# Mutating a minibinder against a bacterial DUF1579 protein

The target is a DUF1579 domain-containing protein from bacteria.

Target sequence: MTAPALSERLFAAGPHPDLGEHAATYGRLIGSWRGEYRDPHPAGDEVGPLEVHFGWALEGRAVQDVWLVPDAAAATRRRIMYGTTLRVFDATAKLWRVDWFNARRGAHVHLVGRRIGDDIVQTGYWDDRPQRWCFREVGADAFTWEAHGLDDDGVGWRLQTRFRLIRVR

Starting binder sequence: MDREELLKKYPENFPNVYENPDFLEIEVPKEKIEELLKIFPDYRVARIPADDKGNLILFLKEKK

Predicted structure:
């Protein structure tokens, strides 16, 4: 018998039964997706490609993903992203603990995730400023993802980026 | 009453309070929102839904 490798200990085929109804929070995302990012700018939005892949992890108690802006030989690459998120359910708090790492930037964001209808609302901080990162209108074949940061007025939320994703079959 | 004293007095009303250098983050049941806002009159308030039942997460920052 060969010793188990990291991938064998990390990835799982499906959700753990202990998640119950909470498996559906991020479980709807399992699989591969491709689409576009769109970053608002006064002079015109910056648009480029991205992909994301979600899988069950850690006995199916977690969901892990990889987000990537491909390094294709495009003339202008505007966003630097190759990272992973680990999403672990906290049964005591009835919410998800979410940790994003962008390896190309050495960046980290911790968020708390909650299902609200067909949306997933995640709250956290970037540069000590509140962030709202949402999966919106999650369906079988498509979803929108949006990041908002709190405005300087301490009241309004400014859209920082929008992703539109289509499931890869 | 300052915010630290308030939060210690009403822990059942603010079960998920987090402090950052510039913000106080509070998850608030729907029925307690108005009462909380009256206690923090000199604060800017940002809001995010905590669920589909009207409960909110508030981000409070002291006005200048």
């Amino acid at each position: 018998m060969t010793a188990p490798a990291l991938s064998e200990r990390l990835f799982a085929a499906g959700p753990h039964p202990d998640l119950g109804e909470h498996a559906a929070t991020y479980g709807r995302l399992i699989g591969s997706w491709r689409g576009e990012y769109r970053d608002p700018h006064p002079a015109g939005d910056e648009v480029g490609p991205l992909e994301v892949h979600f899988g069950w992890a850690l006995e199916g108690r977690a969901v892990q993903d990889v987000w990537l802006v491909p390094d294709a030989a495009a003339a202008t690459r505007r966003r630097i992203m190759y990272g992973t998120t680990l999403r672990v359910f906290d049964a005591t708090a009835k919410l998800w603990r979410v940790d994003w790492f962008n390896a190309r930037r050495g960046a980290h964001v911790h968020l708390v995730g909650r299902r609200i209808g067909d949306d997933i609302v995640q709250t956290g901080y970037w540069d000590d400023r509140p962030q709202r990162w949402c999966f919106r209108e999650v369906g079988a074949d498509a979803f929108t993802w949006e990041a908002h940061g709190l405005d300087d007025d301490g009241v309004g939320w400014r859209l920082q980026t929008r992703f539109r994703l289509i499931r890869v079959r | 009453m300052d915010r630290e004293e308030l939060l210690k007095k009403y822990p059942e009303n603010f079960p998920n309070v987090y402090e950052n250098p510039d913000f106080l983050e509070i998850e608030v049941p729907k029925e307690k929102i108005e009462e909380l806002l009256k206690i923090f009159p000199d604060y800017r308030v940002a809001r995010i839904p905590a669920d589909d039942k009207g409960n909110l997460i508030l981000f409070l920052k002291e006005k200048k």

No experiment stands behind the structures or binding outcomes described here; all are computed predictions.

## I48T

Binder I48, on the third strand, rests against target T123, R132 and W157. Is I48T predicted to be harmful or helpful?

Harmful, apparently. The mutant cannot be placed reliably on the target, perhaps because the smaller threonine gives up packing that this arrangement needs. The starting sequence remains the working design.

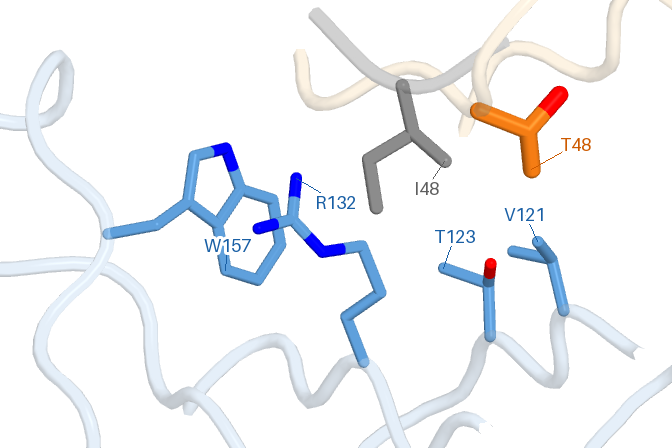
I48T beside target T123, R132 and W157, with the old side chain gray, the new one orange and target residues blue. Here and below, any dashes link polar atoms that lie close in one sampled model; the text counts only contacts that most of the models share.

## F59M

Binder F59, on the fourth strand, lies against target Y125, P130 and W157. Does predicted binding rise after F59M?

Yes, it rises. The binder shifts, and methionine meets target T123, G124, Y125 and P130. Binder N20 leaves target Y125, while binder Y18 gains packing with target A93 and L95 and a hydrogen bond to R97. A flexible chain in place of a rigid ring may permit this new seating. F59M is carried forward.

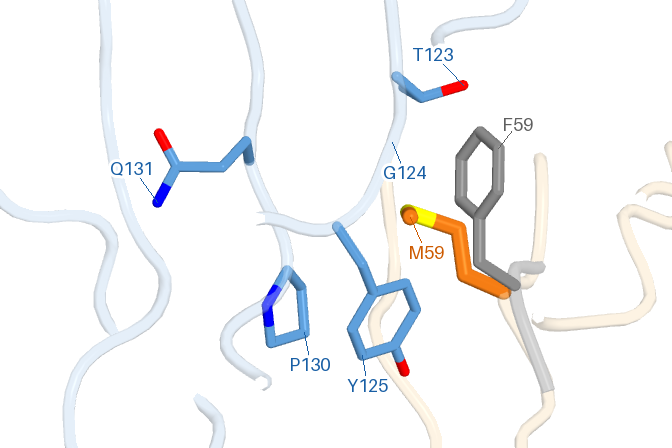
F59M near target T123, G124, Y125 and P130, with the old binder laid onto the new pose.

## Y18I/F23L/A50M

Binder Y18, on the first strand, contacts target A93, L95, R97 and V112. Binder F23, on the second, covers target G124 and Y125, and loop residue A50 grazes target I116. How does Y18I/F23L/A50M bind in the prediction, compared with the working design?

Far more weakly, and no dependable pose emerges. Removing both aromatic rings may cost too much packing, though no single mutation can be blamed. The mutant is dropped.

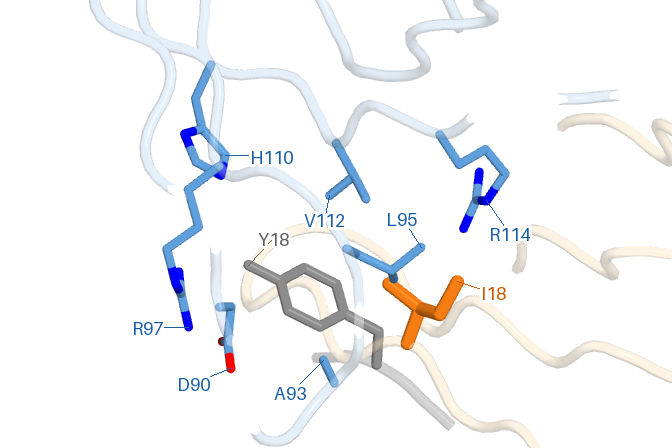
Y18I near target A93, L95, R97 and V112, with the mutant laid onto the earlier design's pose.

## R44H/A50Y

Binder R44, on the third strand, forms a salt bridge with target D128, while binder A50 only brushes target I116. Would R44H/A50Y make a stronger or weaker predicted binder?

Much weaker, with its placement left uncertain. Histidine is shorter than arginine and mostly uncharged, so it may lose the bridge, but the bulky tyrosine could also be responsible. Neither is kept.

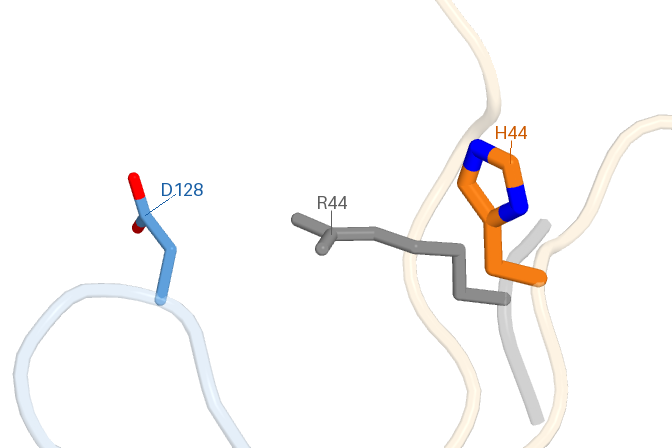
R44H beside target D128.

## Y18V/A50N/D51K

Binder Y18 hydrogen-bonds to target R97 and lies against A93, L95 and V112. Binder loop residues A50 and D51 skim target I116. Is the target expected to be bound less tightly after Y18V/A50N/D51K?

No, about equally tightly. Valine retains only target L95, N50 settles against target I116, and K51 stays peripheral. The backbone of binder E19 now bonds to target R97, and binder P21 and D22 reach target H110 and Y125 respectively, which may offset the missing ring. The working design stays as it is.

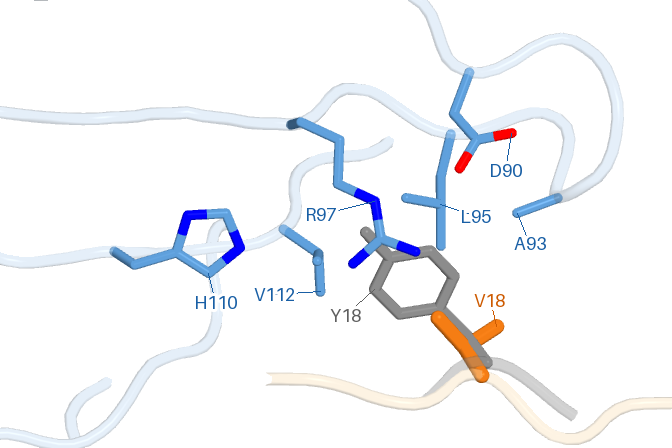
Y18V among target A93, L95, R97, H110 and V112.

## K61L

Binder K61, on the fourth strand, runs along target Y125 and forms a salt bridge with D128. Could you tell me whether K61L improves the predicted affinity?

No, affinity drops, and the pose becomes unreliable. Leucine is hydrophobic like lysine's stem but lacks the charged tip, so the lost pairing with target D128 is a likely cause. K61 stays.

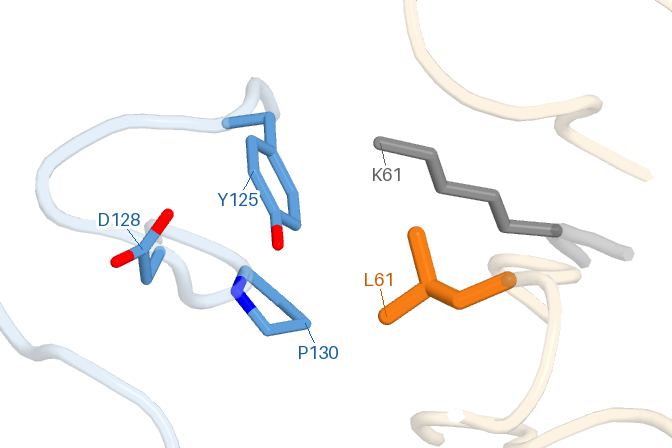
K61L near target Y125, D128 and P130.

## I48T with M59 present

Binder I48 still contacts target T123, R132 and W157, but the working design now carries F59M. Is I48T harmful or helpful to predicted binding here?

Helpful, apparently. Threonine keeps contact with target R132. Elsewhere, binder Y18 gains a hydrogen bond to target H110, and binder F23 reaches target H110 and V112. The smaller side chain may let the shifted binder settle further. This mutation hurt with F59 present, so its value depends on the background. It joins the working design.

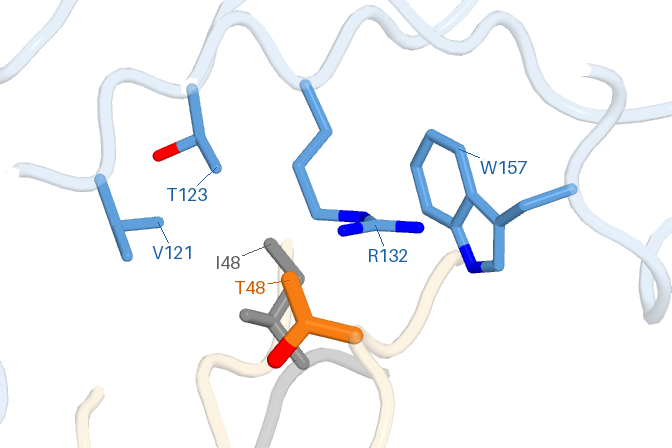
I48T near target V121, T123, R132 and W157.

## K61L with T48 and M59 present

In this working design, binder K61 again lies along target Y125 and pairs with D128. Does computed binding rise after K61L?

No, it falls sharply. Leucine touches target P130 instead, the binder shifts, and binder Y18 loses its hydrogen bonds to target R97 and H110. Losses in both backgrounds suggest that lysine helps hold the whole binder in place. It is retained.

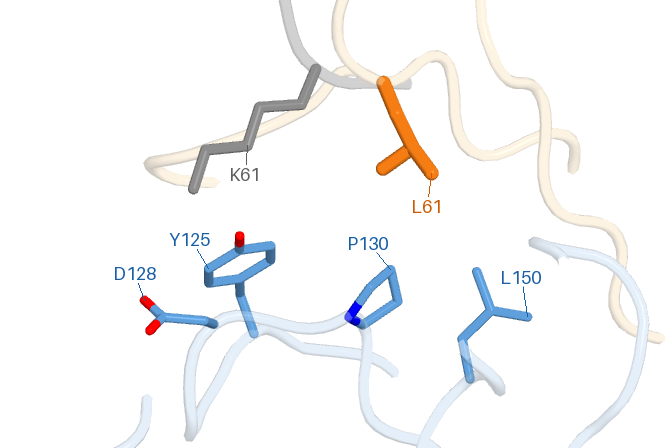
K61L near target Y125, D128, P130 and L150.

## N20S/E25Q/F40L

Binder N20, on the first strand, grazes target H110. Binder E25, on the second, contacts target V112, forms a salt bridge with R114 and hydrogen-bonds to T123. Binder loop residue F40 has no lasting target contact. How is N20S/E25Q/F40L modelled to bind relative to the working design?

More tightly. Q25 hydrogen-bonds to target R114 and to both the side chain and backbone of T123, while S20 and L40 add no firm contact. Binder T48 also gains a hydrogen bond to target R132, and binder K61 one to the backbone of target D127. An amide can both donate and accept hydrogen bonds, which may suit this spot, but its contribution is not isolated. All three are carried forward.

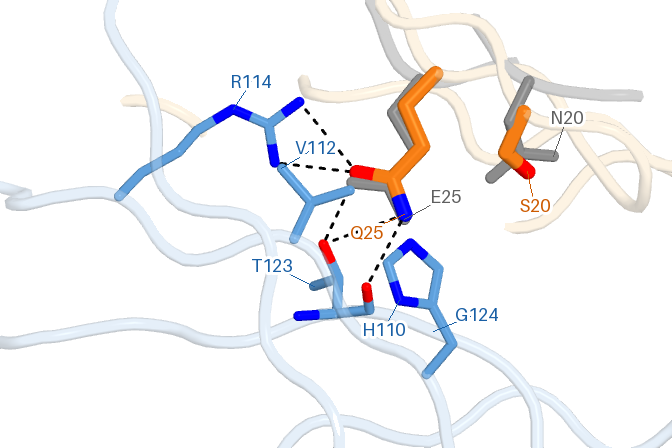
E25Q and N20S near target H110, V112, R114 and T123.

## Q25W

Binder Q25 rests on target V112 and hydrogen-bonds to R114 and T123. Would you call Q25W a stronger or weaker binder in the prediction?

Weaker, by a wide margin. Tryptophan spreads over target L95, V112 and R114 and still bonds to T123, but the bonds to R114 and the T123 backbone disappear. Added surface seems a poor substitute for those polar contacts. Q25 stays.

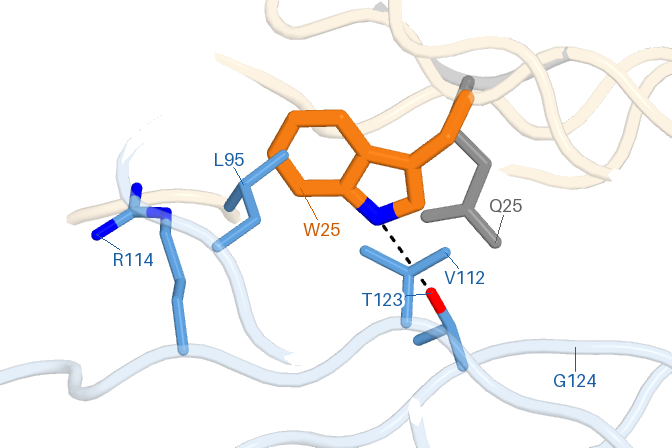
Q25W near target L95, V112, R114 and T123.

## Q25I

Binder Q25 still links target R114 and T123 from its place against V112. Will the modelled target be bound less tightly after Q25I?

Yes, far less tightly. Isoleucine keeps only target V112, and binder R44 loses its salt bridge to target D128. Together with the tryptophan result, this suggests that the position needs a polar tip able to engage both R114 and T123. The mutant is discarded.

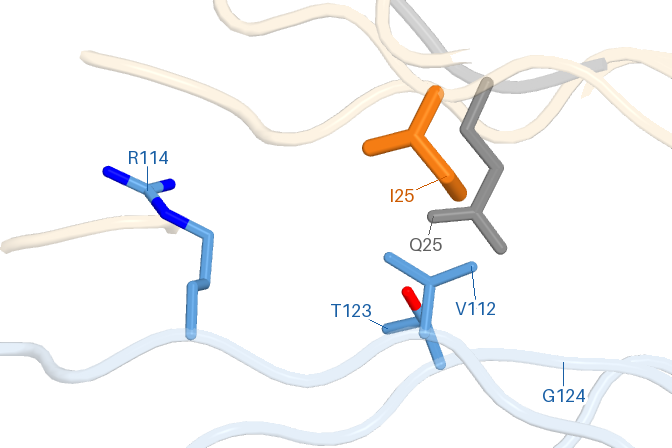
Q25I near target V112, R114 and T123.

## V28I/Y43F/P49E

Binder V28 and Y43, on the second and third strands, make no persistent target contact, and binder P49 only brushes target I116 and R132. Might V28I/Y43F/P49E improve the computed affinity?

No, affinity drops steeply, and the binder has no trustworthy placement. The contacts do not explain this, although a disturbance of the binder's own shape is possible. None is kept.

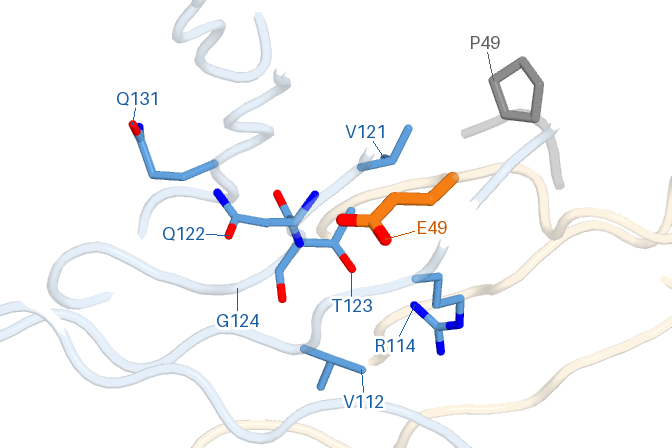
P49E with target V112, R114, V121 and T123, with the mutant laid onto the earlier design's pose.

## F23L

Binder F23 covers target H110, V112, G124 and Y125. Is F23L, by itself, predicted to harm or help?

It harms, apparently. Leucine touches target H110, L111 and Y125 but misses V112 and G124. Binder E27 also loses its salt bridge to target R114, and binder T48 its hydrogen bond to target R132. A short, branched side chain may span this patch less well. F23 stays.

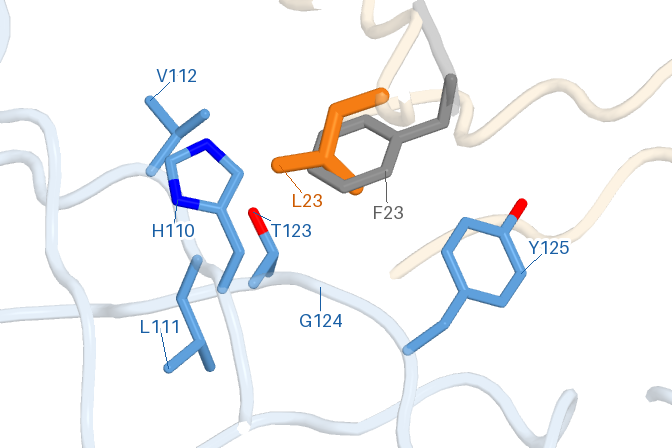
F23L among target H110, L111, V112, G124 and Y125.

## F23W/R47Y/K61F

Binder F23 sits on the patch around target G124, and binder R47, on the third strand, hydrogen-bonds through its backbone to target W157. Binder K61 engages target Y125, D127 and D128. Does predicted binding rise after F23W/R47Y/K61F?

No, it falls a long way, leaving no reliable pose. Removing the lysine charge is a plausible cause, given K61L, but either of the other new rings could contribute. The working design is unchanged.

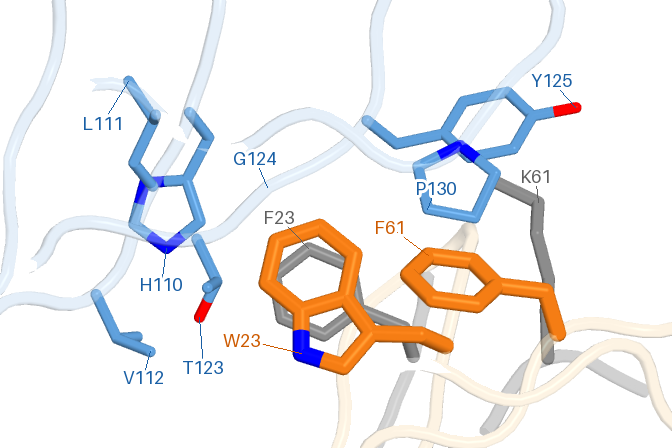
F23W and K61F near target H110, V112, G124, Y125 and P130.

## T48N

Binder T48 hydrogen-bonds to target R132. How does T48N compare with the working design in modelled binding?

It binds more weakly. Asparagine keeps the same hydrogen bond, so the contacts offer no explanation. Threonine's branched shape generally suits a strand better, which may matter here. T48 is retained.

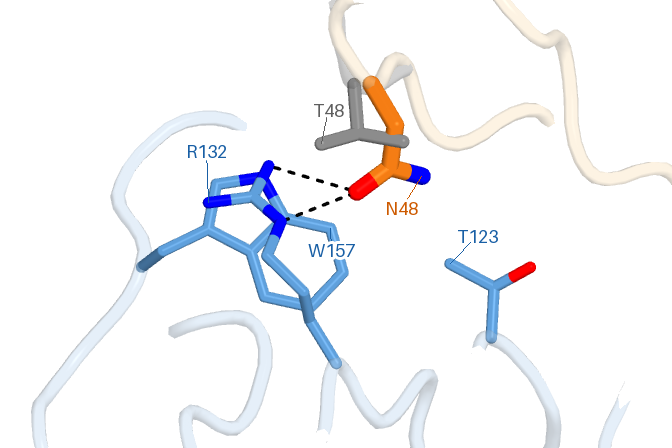
T48N near target T123, R132 and W157.

## F23M/K64R

Binder F23 contacts target H110, V112, G124 and Y125, and the terminal binder residue K64 forms a salt bridge with target D128. Would F23M/K64R be a stronger or weaker predicted binder?

Neither; it is comparable to before. Methionine keeps target H110, G124 and Y125, perhaps spanning the patch better than leucine does. R64 makes no lasting contact, suggesting that the terminal bridge is dispensable. The mutant is not adopted.

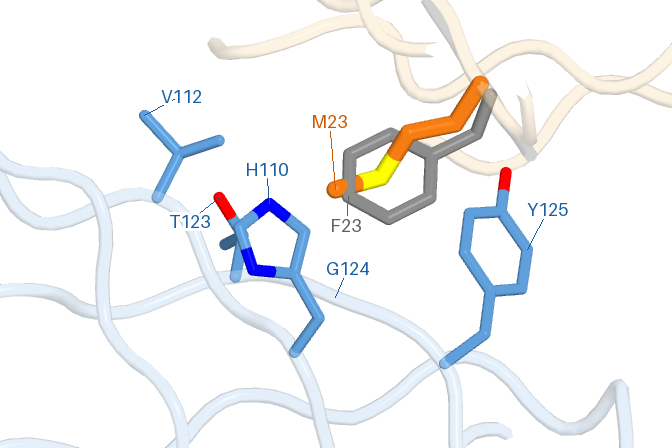
F23M among target H110, V112, G124 and Y125.

## E27L/P49A

Binder E27, on the second strand, forms a salt bridge with target R114, while binder P49 skims target I116 and R132. Is the target predicted to be bound less tightly after E27L/P49A?

Yes, much less tightly, and the pose is uncertain. Leucine cannot pair with arginine's charge, a likely cost. However, both mutants that replace P49 fare badly, so losing the proline may matter too. Both original residues stay.

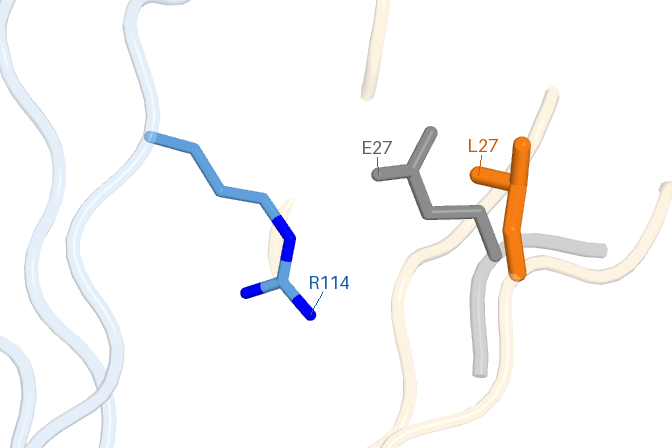
E27L beside target R114, with the mutant laid onto the earlier design's pose.

## E19K/R47M

Binder E19, on the first strand, grazes target R97, and binder R47 bonds through its backbone to target W157. Could you say whether E19K/R47M improves the expected affinity?

Yes, affinity improves. K19 remains at the fringe of target R97 and M47 keeps the backbone bond, so the contacts do not account for the gain, and neither mutation can be credited alone. Both are carried forward.

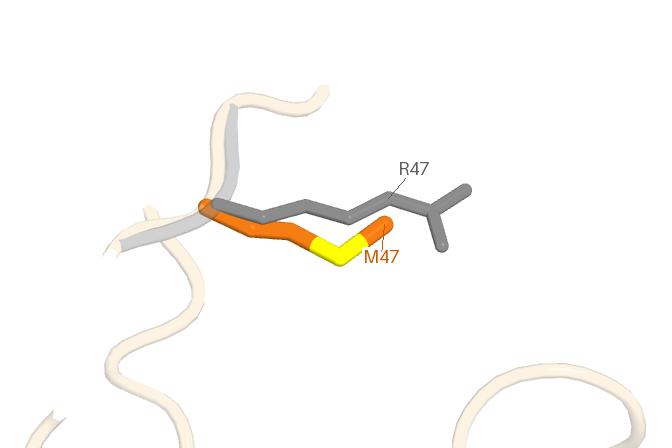
R47M, with no target residue close enough to be drawn.

## What does this target want from a binder?

The best design overall carries E19K/N20S/E25Q/F40L/R47M/I48T/F59M. It is predicted to bind far better than the start, with a confidently modelled interface.

Final binder sequence: MDREELLKKYPENFPNVYKSPDFLQIEVPKEKIEELLKILPDYRVAMTPADDKGNLILMLKEKK

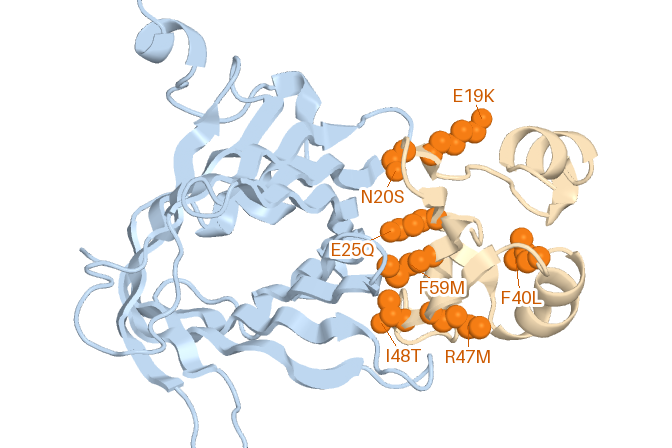
The whole final complex, with the target pale blue, the binder pale orange and side chains that differ from the start as orange spheres.

The predictions favor hydrophobic packing on the target's strands, secured by well-placed polar groups. Binder position 59 does better with flexible methionine than with phenylalanine, finally reaching across target T123, G124, Y125, P130 and W157. Position 23 suits phenylalanine over target H110, V112, G124 and Y125, with methionine apparently tolerated. Binder Y18 combines packing with hydrogen bonds to target R97 and H110, although valine is tolerated there alongside other mutations.

Among the polar contacts, the predictions favor glutamine at binder position 25 for target R114 and T123, and lysine at 61 for target D127 and D128. Threonine suits position 48, beside target R132 and W157, once M59 is present. Binder E27, paired with target R114, also looks worth keeping, though it is never changed alone. Position 47 holds target W157 through its backbone, with either arginine or methionine.

The predictions argue against hydrophobic replacements at binder positions 25 and 61, leucine at 23 and asparagine at 48, and they suggest caution in replacing R44 or P49.